Our target was a phage tail assembly protein from Pseudomonadota.

Target sequence: MSQPEEKTIKLRKPVKLGSGETEVVYDSLNLREPTAGELDKAMSASSNIGIGIMLIHLISGVPKAAVEKLSQRDFTEANEYLGGFTDDGPTAAEQ

Starting nanobody, numbered sequentially: DVQLVESGGGLVQPGGSLRLSCAASGFTSSTAIRGWFRQAPGKEREFIGAIDLLIGNTNYADSEQGRFTISRDNSKNTLYLQMNSLRPEDTAVYYCAKFKALFATNFDPDTVAYWGQGTLVTVSS

A model of the two together, with the target as the first chain:
Amino acid sequence: MSQPEEKTIKLRKPVKLGSGETEVVYDSLNLREPTAGELDKAMSASSNIGIGIMLIHLISGVPKAAVEKLSQRDFTEANEYLGGFTDDGPTAAEQ
Amino acid sequence: DVQLVESGGGLVQPGGSLRLSCAASGFTSSTAIRGWFRQAPGKEREFIGAIDLLIGNTNYADSEQGRFTISRDNSKNTLYLQMNSLRPEDTAVYYCAKFKALFATNFDPDTVAYWGQGTLVTVSS
Repeated sequence: MSQPEEKTIKLRKPVKLGSGETEVVYDSLNLREPTAGELDKAMSASSNIGIGIMLIHLISGVPKAAVEKLSQRDFTEANEYLGGFTDDGPTAAEQ
Repeated sequence: DVQLVESGGGLVQPGGSLRLSCAASGFTSSTAIRGWFRQAPGKEREFIGAIDLLIGNTNYADSEQGRFTISRDNSKNTLYLQMNSLRPEDTAVYYCAKFKALFATNFDPDTVAYWGQGTLVTVSS
């Protein structure tokens, strides 16, 4: 089965920014294959988790501050979806 | 399909060296996280090390303490494990792995998407 070109991840734990009347709630991430430019920009972060936060921010449009509040399970689901773009179709096994 | 095929295992004397190879097909090696595990008889699979091909970092388990080196040949889509100063306790089946995630956060076996079939390394006189 091929990797889906797009995926919407419904967050197990929605993320809130702001308070009162300015509160914004993010309950999903809309993801797709990263571009080379997005990968390049994300790789400027100082840690592997920071790279993931920036990449999710760039792809989904969700503010970086909200992505920083993602639960570990939601972050992992996003990371694993994005990792699927390194899978190609079948090839013959080495003989 | 993603396929991983290990080779290079065999019998080696204590103190010796051995290089394992893992040929891969069905994924882009330049962005994949790939690594090595081993499993001694009666034990759980143990993480050895991984290379995060996206950012180029290598991560090694503390237990091997600099005796093992992971390298790659992108033209052959092949990952290598160079093992030096081998000891009898290094006797195990060695597995290469391709991880599920795009960027590394942990190396538990549950985070592996694809395993090779394994290659046996025996360290004995």

Every structure and binding effect here was computed rather than measured.

## Mutant 1

We began with p.Ile55Leu/p.Ala104Ser, after which predicted binding was sharply reduced. In the starting binder, Ile55 in CDR2 had rested against the target's Met43 and Ile51, while the backbone of Ala104 in CDR3 had hydrogen-bonded to target Asn48. The mutant could not be placed reliably, and neither mutation could be blamed alone. The start remained our template, the best design so far.

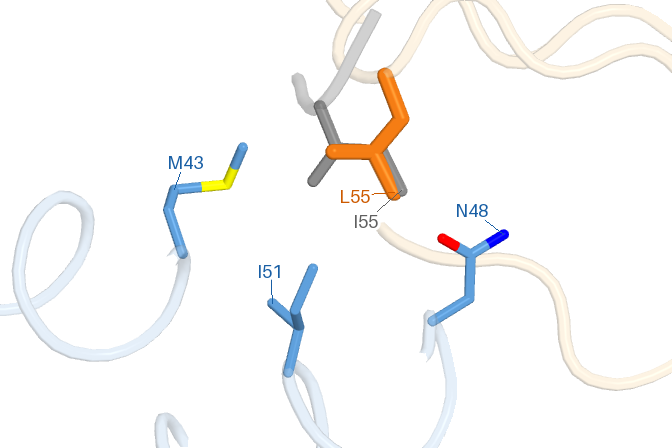
Here is p.Ile55Leu, with the old side chain gray, the new one orange, and target Met43, Asn48 and Ile51 blue. Each close-up shows one of several predicted models, with close polar atoms joined by dashes; some don't hold up in repeat predictions, and the text doesn't count them.

## Mutant 2

With p.Ala101Pro, affinity was expected to fall steeply. Binder Ala101 had only brushed target Asn79, Glu80 and Gly83, yet proline left no dependable bound arrangement. Its ring restricts the backbone, and may have distorted the adjoining stretch of CDR3 that hydrogen-bonded to Asn79.

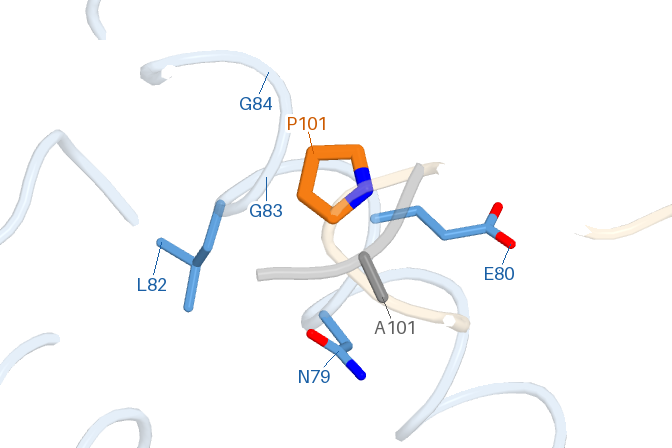
The p.Ala101Pro mutant is laid onto the template's pose, beside target Asn79, Glu80 and Gly83.

## Mutant 3

Following p.Gly26Tyr, the binder was predicted to hold the target more tightly. Gly26 in CDR1 had shared a backbone hydrogen bond with target Asp88; tyrosine merely grazed Asp88, Gly89 and Thr91. Binder Ser29 settled against target Thr86, while binder Phe27 and Thr28 lost their respective holds on Asp87 and Thr86. That exchange did not readily explain the gain, but this became the template.

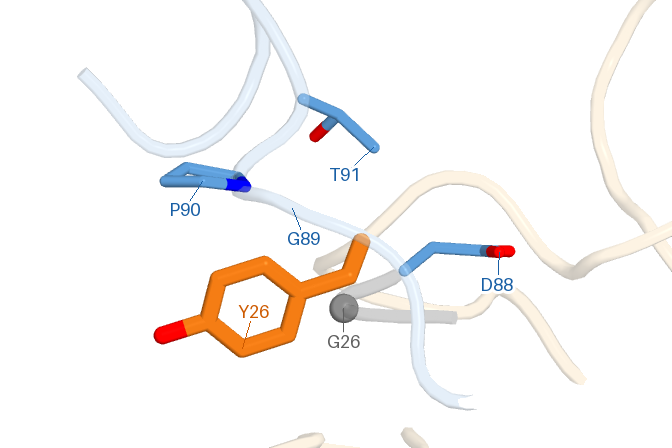
Here is p.Gly26Tyr beside target Asp88, Gly89, Pro90 and Thr91.

## Mutant 4

The p.Ala101Tyr mutant, built from that template, was modelled as the weaker binder. Alanine's light touch gave way to a ring lying against target Thr76, Asn79 and Glu80. So more contact did not help, perhaps because the bulk disturbed how CDR3 sat on this helix.

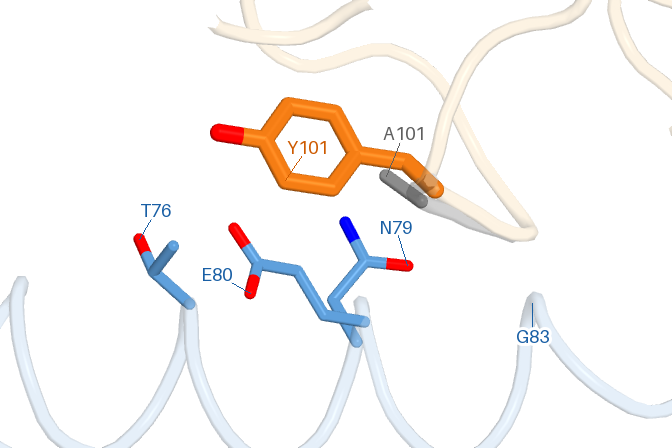
This view shows p.Ala101Tyr with target Thr76, Asn79, Glu80 and Gly83.

## Mutant 5

The binder was next altered by p.Phe103His, and its computed grip loosened greatly. Phe103 had lain against target Gly52, Phe75 and Asn79, its backbone hydrogen-bonding to Asn79. With histidine, no convincing complex emerged. The smaller, more polar ring probably suited this largely nonpolar patch poorly.

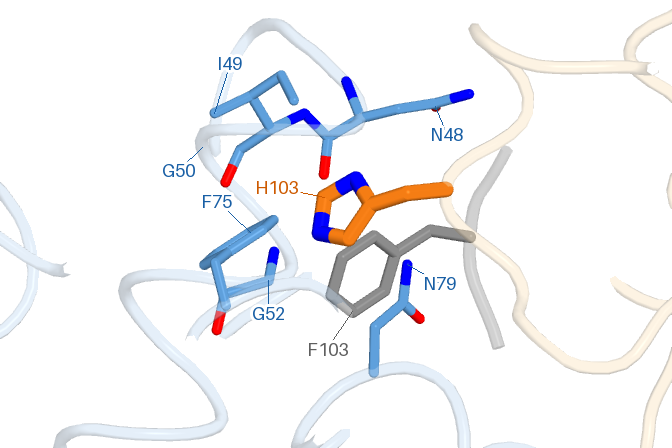
The p.Phe103His mutant is superimposed on the template's pose, near target Gly52, Phe75 and Asn79.

## Mutant 6

We could think of p.Ala32Gly as a predicted upgrade. Both residues only skimmed target Thr86, but binder Tyr26 and Thr28 regained backbone hydrogen bonds to target Asp88 and Thr86, respectively. Meanwhile, binder Val2 eased off Asp87, and binder Ser29 off Thr86. Removing the methyl group may have let CDR1 settle more comfortably. Gly32 joined the template.

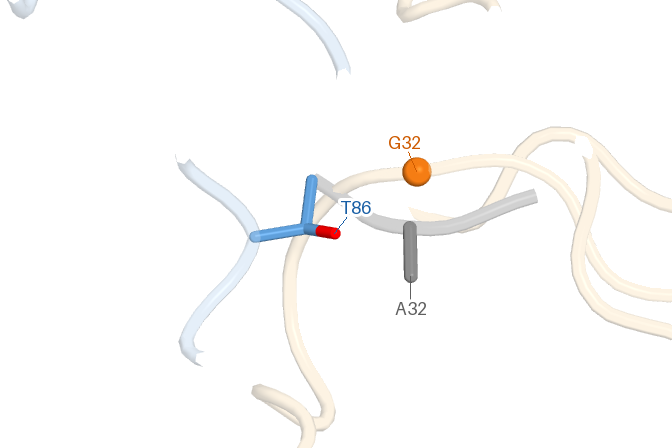
Here is p.Ala32Gly next to target Thr86.

## Mutant 7

After p.Gly32Ser, modelled binding was reduced. Serine was as marginal a contact for target Thr86 as glycine, but the backbone bonds from binder Tyr26 and Thr28 disappeared again. Together with alanine, this suggested that even a small side chain here hindered the loop.

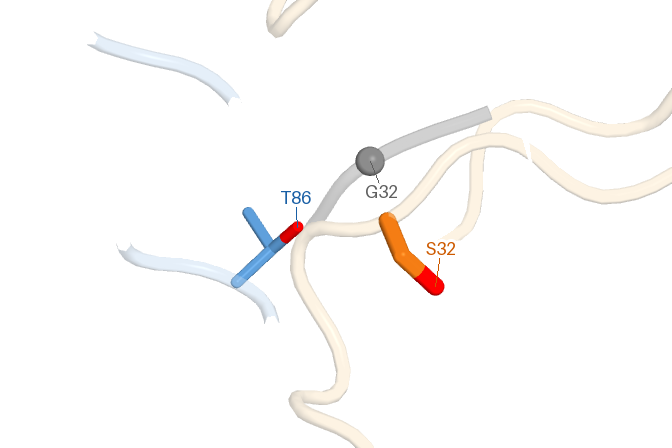
This view shows p.Gly32Ser with target Thr86.

## Mutant 8

With p.Thr28Ser/p.Asp52Gly, affinity was expected to decrease. Binder Ser28 kept threonine's backbone bond and packing with target Thr86, and binder position 52 had no lasting target contact either way. The backbone of binder Ala104 even gained a hydrogen bond to target Asn79. The contacts left this loss unexplained, and neither mutation was kept.

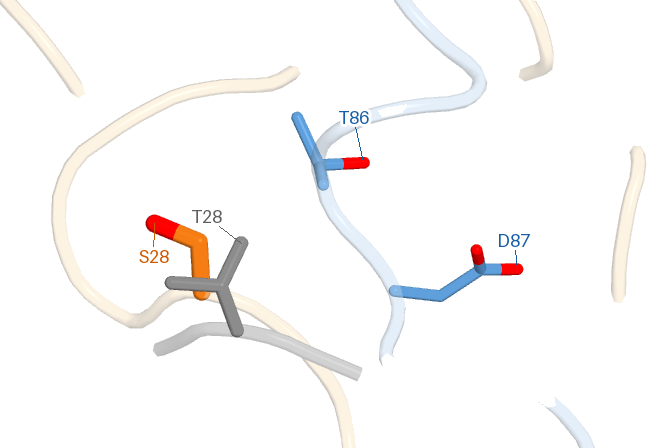
Here is p.Thr28Ser beside target Thr86 and Asp87.

## Mutant 9

Following p.Ile55Thr, the nanobody was predicted to bind more tightly. Isoleucine had leaned on target Asn48 and Ile51, whereas threonine scarcely reached Ile51. Binder Tyr26 also lost its bond to target Asp88 and its packing against Pro90. A smaller, polar residue may have suited this edge of the site, though the contacts showed no clear reason. Thr55 entered the template.

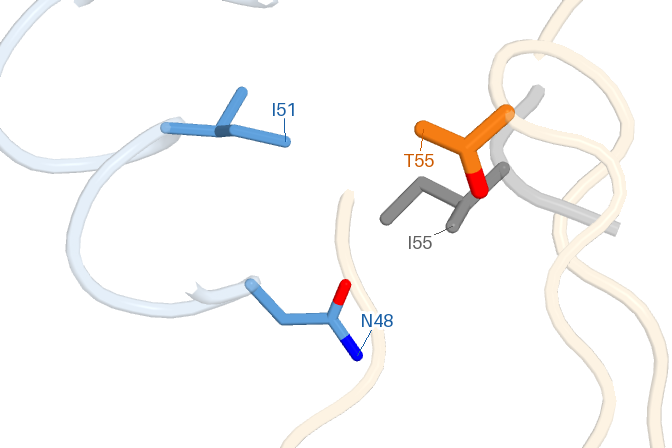
This view shows p.Ile55Thr with target Asn48 and Ile51.

## Mutant 10

Built from that template, p.Phe27Lys/p.Ala101Asn was by far the weaker binder in the predictions. Binder position 27 traded packing against target Asp87 for a backbone bond with Gly89, and Asn101 pressed on target Asn79, which alanine had hardly met. Added contacts from binder Tyr26, Lys98 and Tyr114 did not compensate. Losing the aromatic ring, enlarging position 101, or both could have been responsible.

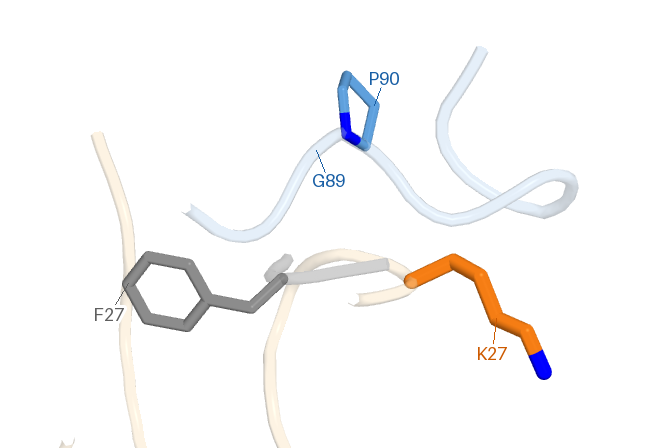
Here is p.Phe27Lys near target Gly89 and Pro90, with the old binder laid onto the new pose.

## Mutant 11

The binder was altered by p.Ala104Lys, and its modelled grip became much looser. Alanine had made glancing contact with target Asn48; lysine lay against Ile49. A long, charged side chain was plausibly a poor partner for that hydrophobic residue.

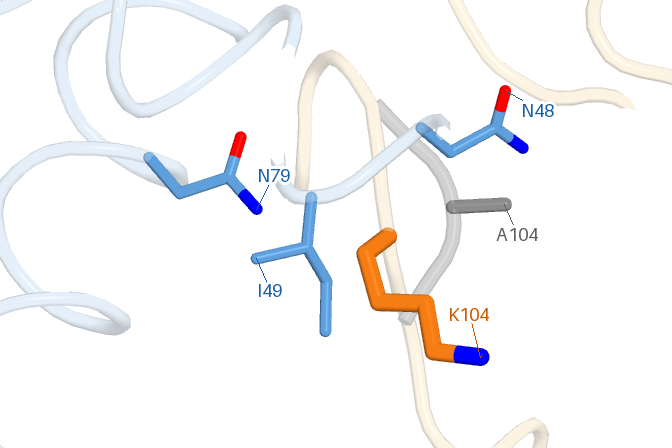
This view shows p.Ala104Lys with target Asn48, Ile49 and Asn79.

## Mutant 12

The p.Lys98Val mutation amounted to a major predicted downgrade. Lysine had hydrogen-bonded to target Thr86, nestled against it, and formed a salt bridge with Asp87. Valine, short and uncharged, made no sustained contact, and binder Phe27 came away from Asp87 too. Both reach and positive charge probably mattered.

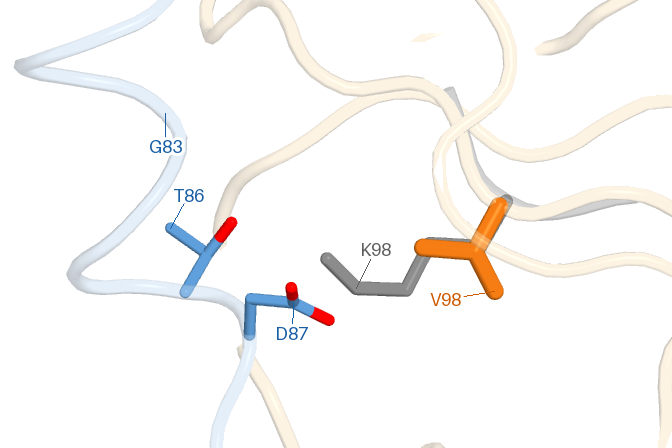
Here is p.Lys98Val beside target Gly83, Thr86 and Asp87.

## Mutant 13

After p.Lys100Tyr, computed binding was severely reduced. Lysine had rested against target Glu80, and the mutant had no trustworthy placement. Although no salt bridge had been seen there, a flexible, positive side chain likely suited that acidic neighbour better than a bulky ring.

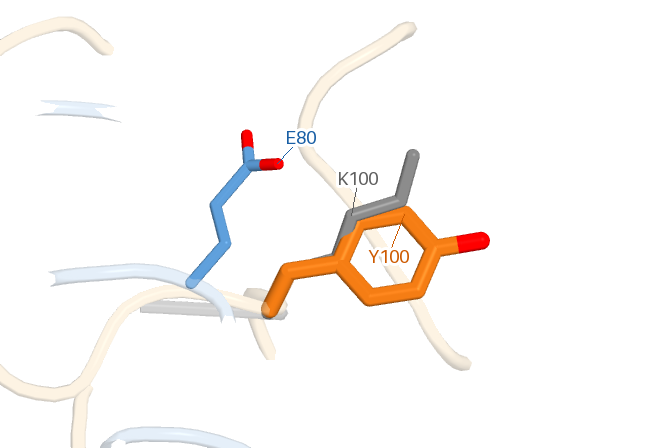
This view shows p.Lys100Tyr with target Glu80.

## Mutant 14

With p.Ala101His, affinity was expected to drop. Histidine sat against target Asn79, where alanine had only skirted the helix. As with tyrosine, a larger residue made closer contact and fared worse, suggesting that space was limited.

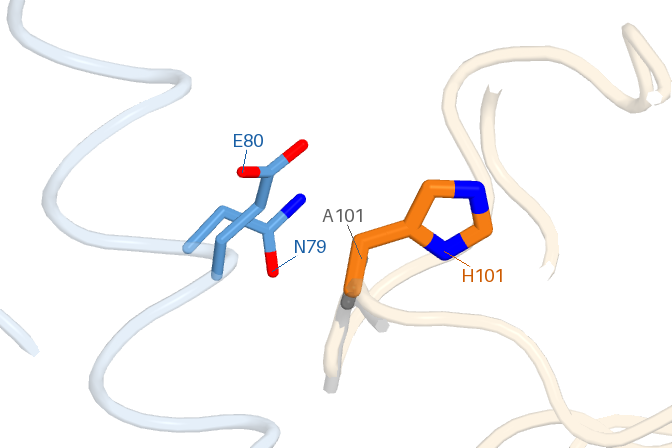
Here is p.Ala101His beside target Asn79 and Glu80.

## Mutant 15

Following p.Thr28Ser/p.Thr31Ser, tighter binding was predicted. Binder Thr28 had by now only grazed target Asp88; Ser28 packed against Thr86 and shared a backbone hydrogen bond with it. Binder position 31 lost its faint contact with target Leu39 but stayed near Thr86, and binder Tyr114 gained a hydrogen bond to Asp87. Trimming the methyl groups may have helped CDR1 fit, though neither mutation earned the credit alone. Both joined the template.

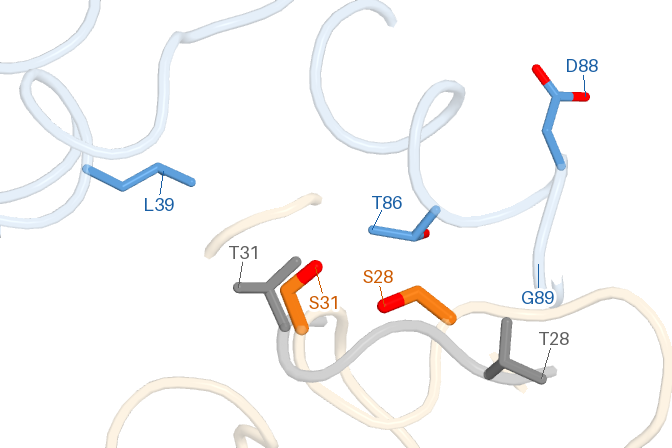
This view shows p.Thr28Ser/p.Thr31Ser with target Leu39, Thr86, Asp88 and Gly89.

## Mutant 16

The p.Ser31Ile mutant, built from that template, was modelled as the weaker binder. Serine had just reached target Thr86, while isoleucine pressed against Leu39 and Thr86. Despite the hydrophobic match with leucine, its branched bulk may have crowded the loop.

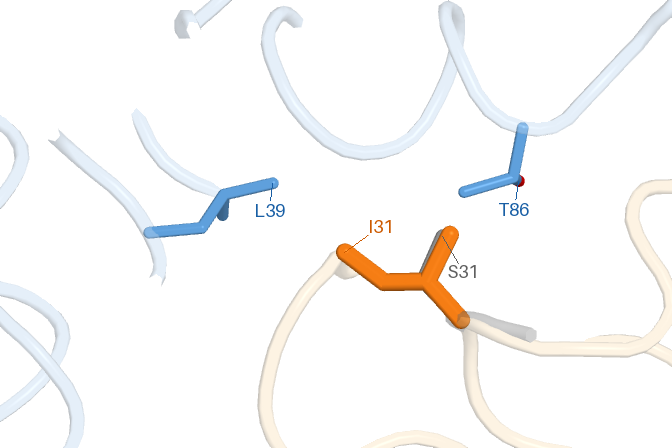
Here is p.Ser31Ile beside target Leu39 and Thr86.

## What the predictions favored

The best design overall was mutant 15, which carried p.Gly26Tyr/p.Thr28Ser/p.Thr31Ser/p.Ala32Gly/p.Ile55Thr and was predicted to bind far better than the start.

Its sequence was: DVQLVESGGGLVQPGGSLRLSCAASYFSSSSGIRGWFRQAPGKEREFIGAIDLLTGNTNYADSEQGRFTISRDNSKNTLYLQMNSLRPEDTAVYYCAKFKALFATNFDPDTVAYWGQGTLVTVSS

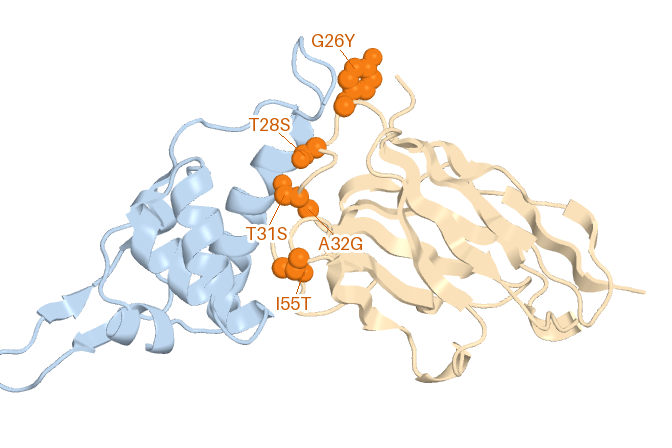
The whole final complex shows the target in pale blue and the binder in pale orange, with side chains that differ from the start as orange spheres.

So what did this target want? In the confidently modelled final interface, CDR3 carried much of the contact. The predictions favored lysine at binder position 98 for target Thr86 and Asp87, lysine at 100 beside Glu80, and a nonpolar ring at 103, finally resting on target Ile51, Gly52 and Leu55. The backbones of binder Leu102 and Phe103 held target Asn79. Binder Leu54 and Leu102 met target Met43 and Leu82, respectively, while binder Phe27 and Tyr114 lay against Asp87, although none of those four was varied alone.

Around that core, the predictions favored tyrosine at binder position 26, its backbone bonded to target Gly89, and otherwise small residues: serines together at 28 and 31, glycine at 32, threonine at 55, and alanine at 101 and 104. They argued against proline at 101, bulk at 31 or 101, lysine at 104, a polar ring at 103, and giving up either interface lysine, at 98 or 100.